Interviewer: What is the target?

Designer: It is a DNA invertase Pin-like site-specific DNA recombinase from Methylobacteriaceae, an enzyme family that cuts and rejoins DNA. The sequence may be only one domain of it.

Target sequence: MAVYGYRRVSSDGQEDGTSLQEQERRINALADLKGLDRPTLFEDVCSGSIPLANREGGASMIASLGKGDSVIVTKLDRVFRNATDALAQADWFKARGINLYLIDMGVDPVTNDGASRMFFGMLALVAEFERTRIHARTQDGKKAKSAKGGHVGGSRPFGYDVIGKGKAAVLMPRKGEFEFIASILDRRAAGDSLRSISTWLASEGIKLSHVGVGNVRDRAA

Interviewer: And the binder, and where does it sit?

Designer: It is a nanobody, numbered straight along the chain shown.

Starting nanobody: EVQLVESGGGLVQAGGSLRLSCAASGSTVSSSLVGWYRQAPGKQRVVVASISAAGNLLYSNSVKGRFTISRDNAKNTVYLQMNSLKPEDTAVYYCWLLDESYNDYWGQGTQVTVSS

Predicted starting complex, target first:
Amino acid sequence: MAVYGYRRVSSDGQEDGTSLQEQERRINALADLKGLDRPTLFEDVCSGSIPLANREGGASMIASLGKGDSVIVTKLDRVFRNATDALAQADWFKARGINLYLIDMGVDPVTNDGASRMFFGMLALVAEFERTRIHARTQDGKKAKSAKGGHVGGSRPFGYDVIGKGKAAVLMPRKGEFEFIASILDRRAAGDSLRSISTWLASEGIKLSHVGVGNVRDRAA
Amino acid sequence: EVQLVESGGGLVQAGGSLRLSCAASGSTVSSSLVGWYRQAPGKQRVVVASISAAGNLLYSNSVKGRFTISRDNAKNTVYLQMNSLKPEDTAVYYCWLLDESYNDYWGQGTQVTVSS
């Protein structure tokens, strides 16, 4: 069973926070800790937006992989472009019996039966957030004259929780709210007034004023 | 349905040459990672060469300088030019394709036999 390590830095001179040398050190340390053979290293100097299979080192590693092999990487953003990409690629690793280690997530493979439900569940949630952030971004070019956010929390947008601060802040789907966003948009597209949608939401146990309904529409557009 | 059809195998004397072809249907080689693998009797299937959508090339150390992978996007076909063949190159050669959605596919294999 072969053991591979993968490392990557950006080619544009931007600081990546962790050098290739430090990534290698951490990869070798995990292999030693787990009693694995010393990894054969693959590396790329490229943007993280390039799919792994289209990177020189990444393509070579993928072509070399077999059942029971291990891949050790320091963190998700070395390998995957985004959460959707991570879901597809990690599923491929798991289906082929490849052990994927992400050092920042622990010392066990994220693809093993014990860990994979949590790992894939987390990726699915982040991927959904990435889709909704794209929709919210298309709304940023319009200004609403109405009050912001709806009544369920200060500046928090309806359907979402805000996690983190500043530039690192992300939106996470809020259970019990997020599911209604599509219905709000569908009813509005069918010609329902903002007030009638607000009344319908109330009948479903959701407190959102007609102004808040307008904000949902504006964020999605 | 995705299909990979290998051709070009056969019997050849040491020092000779063969050109393998892998014609793909139902998937596009220009947007895929495509490779040649070989399996000698009693051994595991191992990578020989690969070409990515971006044109990145991989060769195993045992074939560097002797084998050349290439593709013809218009024919949706990947080739393996095998020169300076050795008895150690005797194996069944398989084409492999990994598409953009991380589905992979194998050809049926073509026998290459190199006599000493």

Designer: It is modelled against two helical stretches of the target, residues 52 to 64 and 85 to 96. The first offers small residues plus Ile62; the second offers Asp85, Gln89, Trp92 and Arg96. The binder's Leu33 (CDR1) meets Ala59 and Ile62, its Asn56 and Leu58 (CDR2) meet Asn54, Glu56 and Ser60, and its Leu98, Tyr102 and Asp104 (CDR3) reach the second helix. From the framework, Tyr37 and Val47 touch Ala63.

Interviewer: How are the mutations judged?

Designer: Structures and binding changes are both computed, the latter from how a structure prediction model rates the interface, and nothing is measured in a lab. Whether any design really binds is unknown. Each mutation is made on the best design so far and carried forward only if it outperforms that design.

Interviewer: The first round is p.Tyr102His, in CDR3. What does it do?

Designer: It is predicted to bind far more weakly. Tyr102 hydrogen-bonds to the target's Asp85 and Gln89 and lies against Ala88, Gln89 and Trp92. With His102, the model finds no dependable placement. Histidine is smaller and more polar than tyrosine, so it probably covers this partly greasy patch less well.

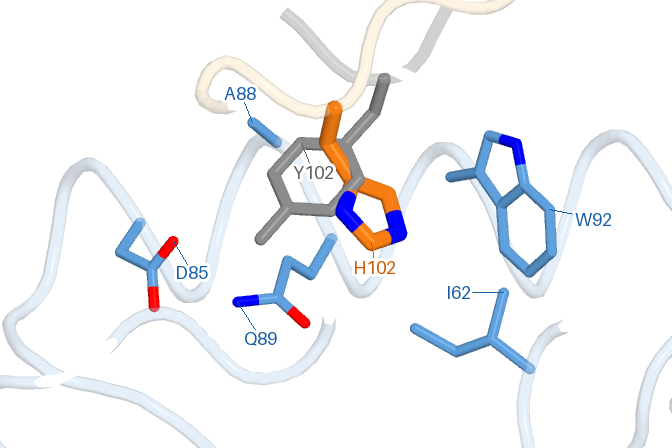
Close-up of p.Tyr102His, with the old side chain in gray, the new one in orange, and target residues Ile62, Asp85, Ala88, Gln89 and Trp92 in blue. Here and below, any dashes link polar atoms that lie close in one sampled model; only those that persist from model to model count as bonds in the text.

Interviewer: Next is p.Asp104Glu, also in CDR3. Same charge, longer side chain?

Designer: Yes, and it comes out far behind in the prediction. Asp104 forms a salt bridge with the target's Arg96, and Glu104 keeps it. The binder's Trp96 even gains contact with the target's Ile62 and Ala63. The contacts therefore don't explain the loss; the extra length may be poorly tolerated.

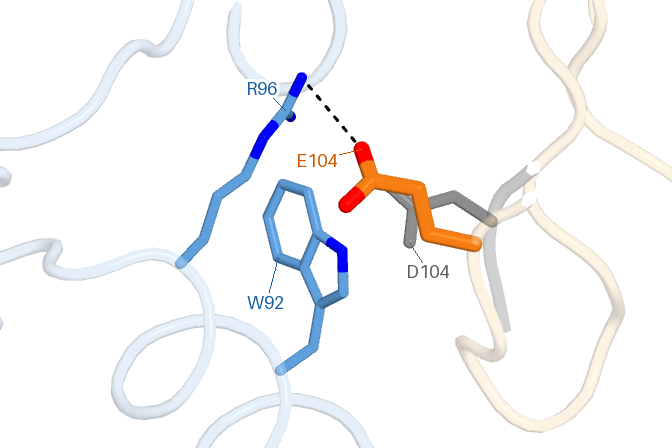
Close-up of p.Asp104Glu beside target residues Trp92 and Arg96.

Interviewer: Then CDR2, with p.Leu58His. Does a polar ring suit that spot?

Designer: It outperforms the best design so far in silico, by a plain margin, and is carried forward. Both Leu58 and His58 rest against the target's Ser60, so the contact itself hardly changes. A likely reason is that a greasy leucine gains little beside a polar serine.

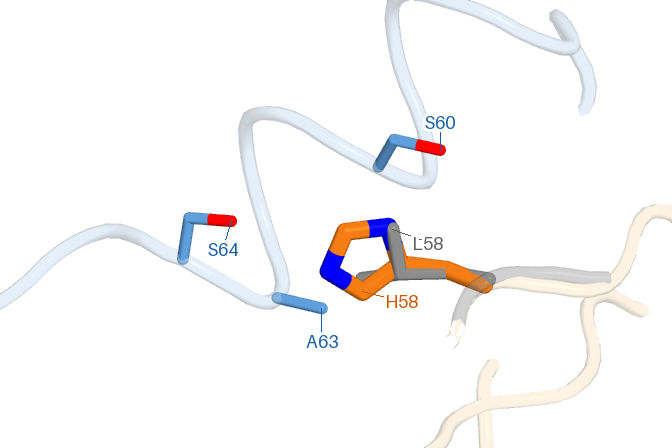
Close-up of p.Leu58His beside target residues Ser60, Ala63 and Ser64.

Interviewer: With His58 in place, what about p.Asn56Gly, nearby in CDR2?

Designer: That underperforms in silico, and badly. Asn56 touches the target's Glu56 and, in the starting model, also hydrogen-bonds to the backbone of Asn54. Gly56 holds no lasting contact with the target. Glycine has no side chain to offer, which probably accounts for much of the loss.

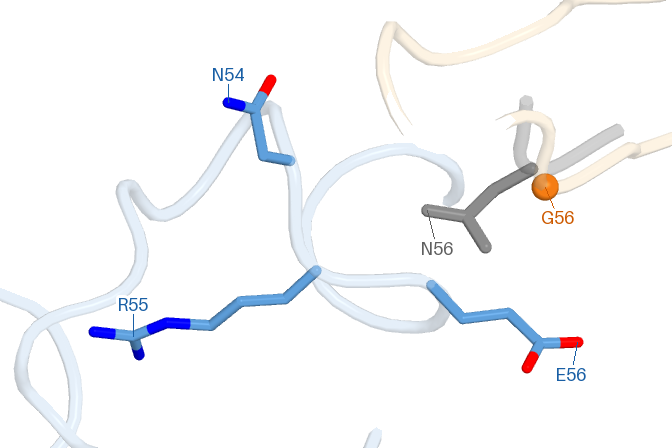
Close-up of p.Asn56Gly beside target residues Asn54, Arg55 and Glu56.

Interviewer: Back in CDR3, p.Asp104Asn keeps the size but drops the charge. How does it fare?

Designer: It is predicted to bind far more weakly. The salt bridge between Asp104 and the target's Arg96 has no counterpart, because the model cannot settle on a position for the Asn104 variant. Asparagine is neutral, so losing the charge attraction is the likely reason.

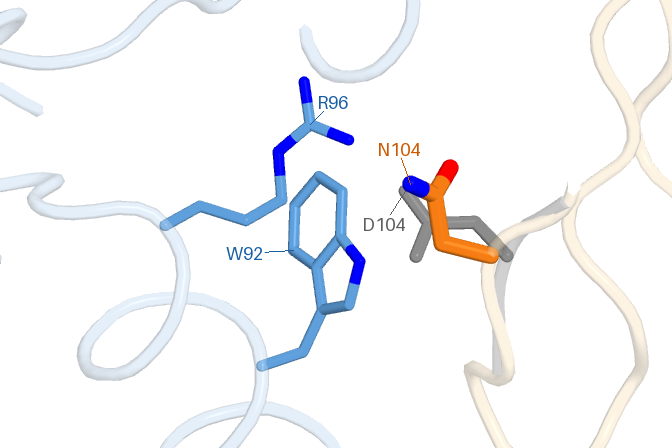
Close-up of p.Asp104Asn, laid onto the earlier design's pose, beside target residues Trp92 and Arg96.

Interviewer: Now p.His58Gly, which strips the side chain from the newly placed histidine. What happens?

Designer: Almost nothing: the two designs come out level in the prediction, so His58 stays. Its contact with the target's Ser60 shrinks to a faint touch with Gly58. That suggests the histidine contact contributes little, and that the earlier gain may owe more to removing leucine than to adding histidine.

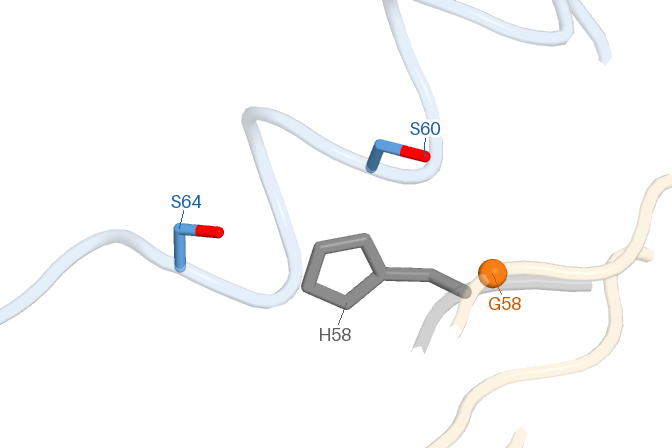
Close-up of p.His58Gly beside target residues Ser60 and Ser64.

Interviewer: The next round returns to CDR3 with p.Tyr102Thr. Can a small side chain with a hydroxyl do tyrosine's job?

Designer: Not in the prediction, where it falls far behind. Tyr102's hydrogen bonds to Asp85 and Gln89 and its contacts with Ala88, Gln89 and Trp92 cannot be traced in the variant, since its modelled pose is unreliable. Threonine has no aromatic ring, so it probably leaves much of this surface uncovered.

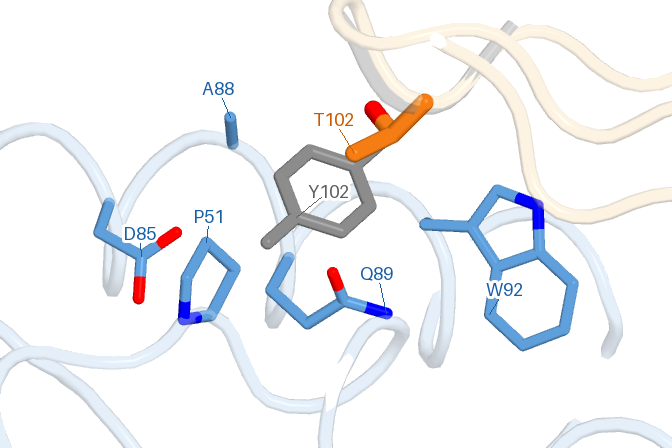
Close-up of p.Tyr102Thr beside target residues Pro51, Asp85, Ala88, Gln89 and Trp92.

Interviewer: And p.Tyr102Phe, which keeps the ring and loses only the hydroxyl?

Designer: It comes out behind, though by less than the histidine and threonine versions. Phe102 still lies against the target's Gln89 and Trp92 and picks up Ile62, but it loses contact with Ala88 and both hydrogen bonds. The new greasy contact apparently doesn't repay those losses.

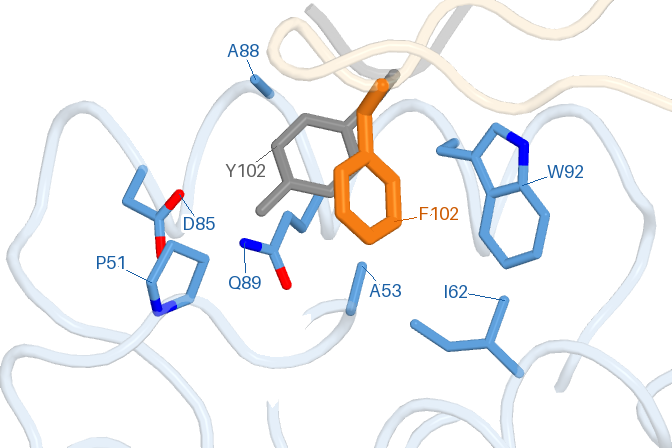
Close-up of p.Tyr102Phe beside target residues Pro51, Ala53, Ile62, Asp85, Ala88, Gln89 and Trp92.

Interviewer: What about p.Tyr102Ser, at the same position?

Designer: It is predicted to bind much more weakly. Ser102 keeps a hydrogen bond to the target's Gln89 and a contact with Ala88, but loses Asp85 and Trp92. One retained hydrogen bond is evidently not enough, probably because serine is too small to replace the aromatic surface.

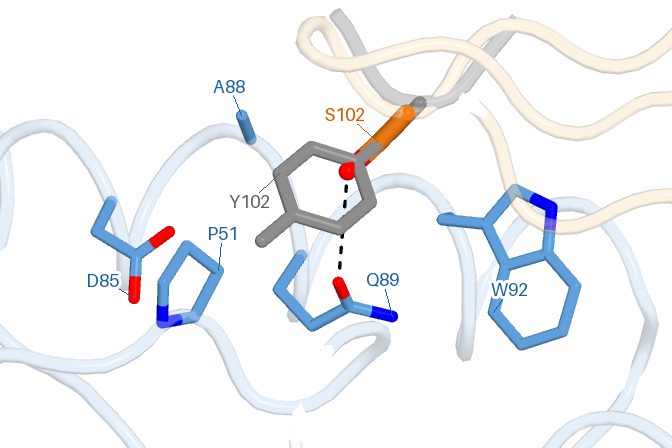
Close-up of p.Tyr102Ser beside target residues Pro51, Asp85, Ala88, Gln89 and Trp92.

Interviewer: Over to CDR2, where p.Ala53Leu enlarges a small residue. Does the bulk help?

Designer: No, it underperforms in silico by a wide margin. The binder's Ala53 only grazes the target's Asn54, and the Leu53 variant has no trustworthy pose. A larger, greasy side chain probably fits badly beside that polar asparagine.

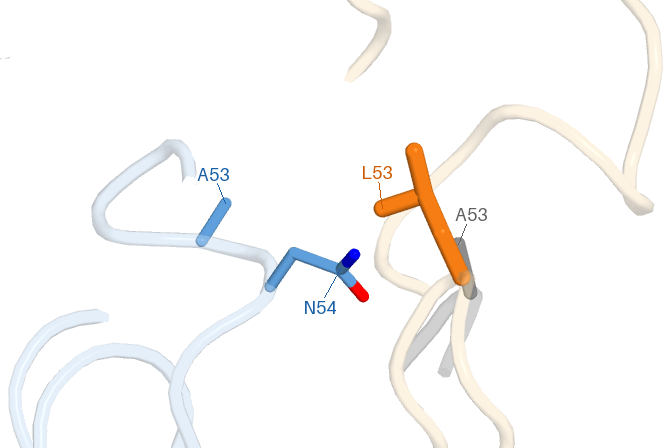
Close-up of p.Ala53Leu in the binder, beside target residues Ala53 and Asn54.

Interviewer: Then p.Ser50Gly, at the start of CDR2?

Designer: This too lands far behind in the prediction. Ser50 makes only marginal contact with the target's Ala63, and the model gives no reliable placement for the glycine variant. So slight a contact doesn't explain so large a drop; glycine's added backbone flexibility might contribute.

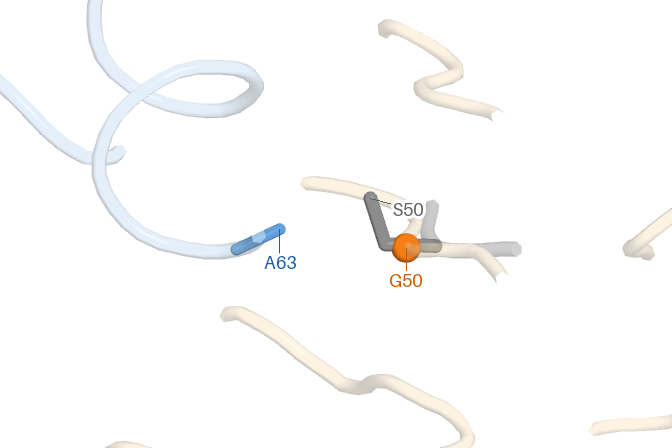
Close-up of p.Ser50Gly beside target residue Ala63.

Interviewer: And p.Ser52Arg, which puts a long, charged side chain in the same loop?

Designer: It is predicted to bind far more weakly. Ser52 lightly brushes the target's Ala53 and Ala59, and once Arg52 replaces it the modelled pose becomes uncertain. Arginine is probably too large and too charged to sit well against two small alanines.

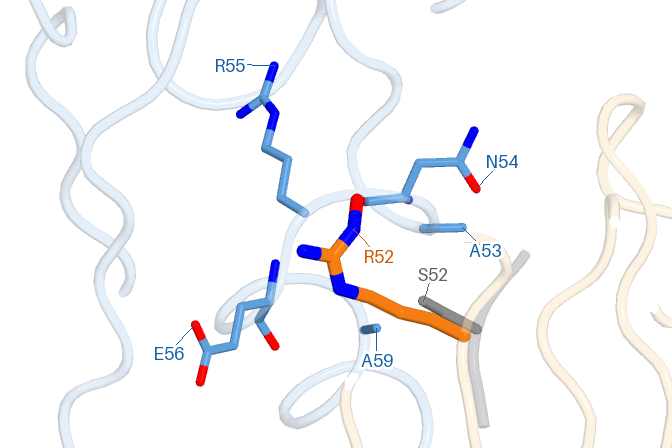
Close-up of p.Ser52Arg beside target residues Ala53, Asn54, Arg55, Glu56 and Ala59.

Interviewer: Next, p.Ala53Ser offers a small polar group to the target's Asn54. Does it pay?

Designer: It is predicted to bind more weakly, though the drop is smaller than with leucine there. Ser53 does gain a hydrogen bond to Asn54, where Ala53 has only a glancing contact. The contacts alone would suggest a gain, so they leave this result unexplained.

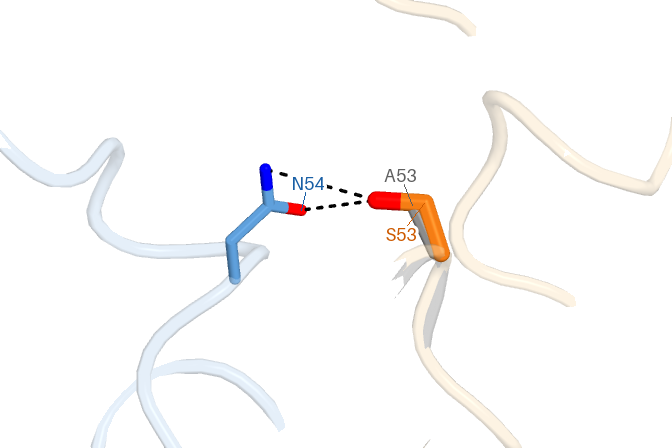
Close-up of p.Ala53Ser in the binder, beside target residue Asn54.

Interviewer: In CDR1, p.Leu33Glu swaps a greasy side chain for an acidic one. The effect?

Designer: A large loss in silico. Leu33 nestles against the target's Ala53, Ala59 and Ile62, and with Glu33 the model no longer commits to a pose. A negative charge is a poor match for such a nonpolar patch, which likely explains the result.

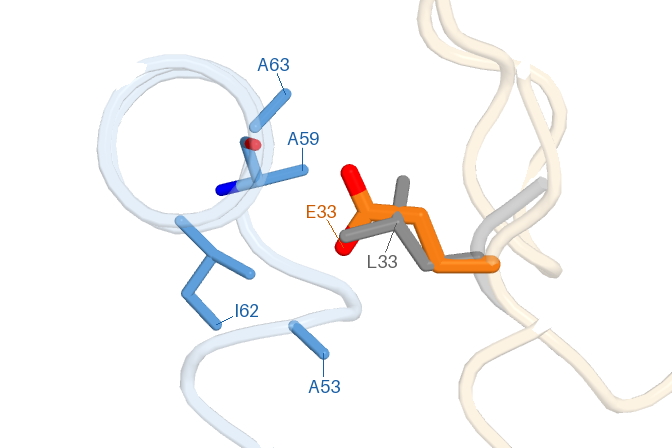
Close-up of p.Leu33Glu beside target residues Ala53, Ala59, Ile62 and Ala63.

Interviewer: Position 102 again, with p.Tyr102Trp. A bigger ring system, but no hydroxyl?

Designer: It comes out plainly ahead in the prediction and is carried forward alongside His58. Trp102 gives up the hydrogen bonds to Asp85 and Gln89, yet keeps contact with Ala88, Gln89 and Trp92 and adds Leu52 and Ile62. Its larger aromatic surface probably makes up for the lost bonds, as phenylalanine's does not.

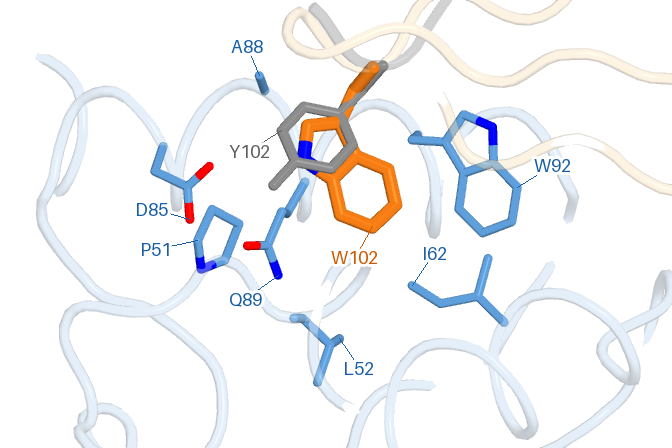
Close-up of p.Tyr102Trp beside target residues Pro51, Leu52, Ile62, Asp85, Ala88, Gln89 and Trp92.

Interviewer: With Trp102 in place, how does p.Asp104Thr do?

Designer: It falls far behind in silico. Asp104 has its salt bridge with the target's Arg96, while the Thr104 variant yields no pose worth reading contacts from. Threonine is uncharged, so it cannot replace that attraction.

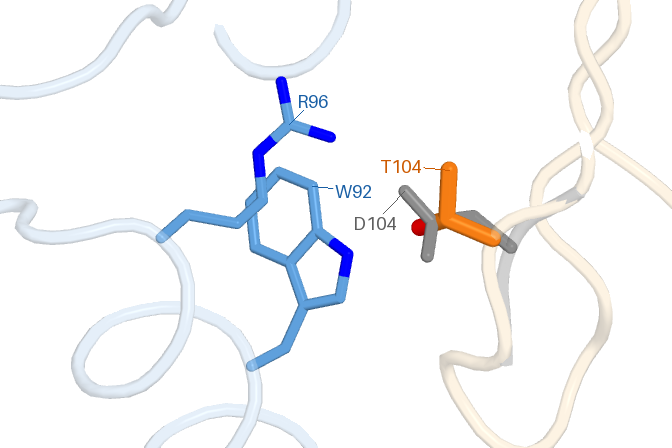
Close-up of p.Asp104Thr, laid onto the earlier design's pose, beside target residues Trp92 and Arg96.

Interviewer: Which design ends up best?

Designer: The one carrying p.Leu58His and p.Tyr102Trp. It is predicted to bind far more tightly than the start, with a confidently modelled interface.

Final nanobody: EVQLVESGGGLVQAGGSLRLSCAASGSTVSSSLVGWYRQAPGKQRVVVASISAAGNLHYSNSVKGRFTISRDNAKNTVYLQMNSLKPEDTAVYYCWLLDESWNDYWGQGTQVTVSS

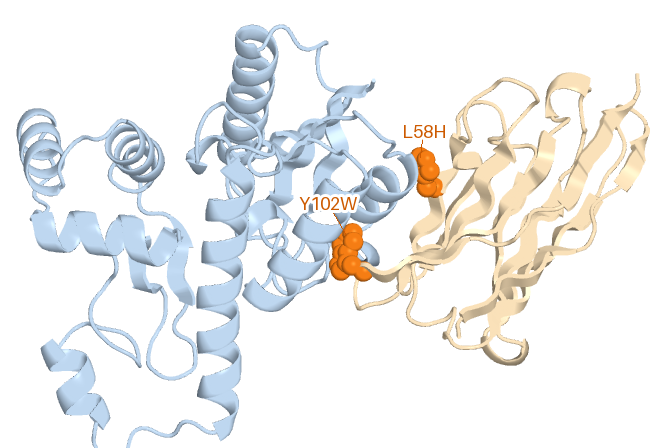
The whole final complex, with the target in pale blue, the binder in pale orange, and the side chains that differ from the start as orange spheres.

Interviewer: So what does this target want from a binder?

Designer: The predictions favor a large aromatic residue at 102, covering the target's Ile62, Ala88, Gln89 and Trp92. Tryptophan does best; tyrosine, with its hydrogen bonds, comes next; phenylalanine trails, and smaller side chains do much worse. At 104 they favor aspartate facing Arg96: neutral replacements fail, and so does glutamate, despite keeping the salt bridge.

Interviewer: And the other loops?

Designer: At 33, a greasy side chain suits the target's Ala53, Ala59 and Ile62, and an acid is best avoided. At 56, asparagine is worth keeping over glycine. At 58, histidine beats leucine, but glycine matches histidine, so avoiding leucine may matter most. Serine at 50 and 52 and alanine at 53 are best left alone against the changes tried, even though their contacts are slight and don't fully show why. Tyr37, Val47 and Leu98 also touch the target in the final model, but no mutation tests them.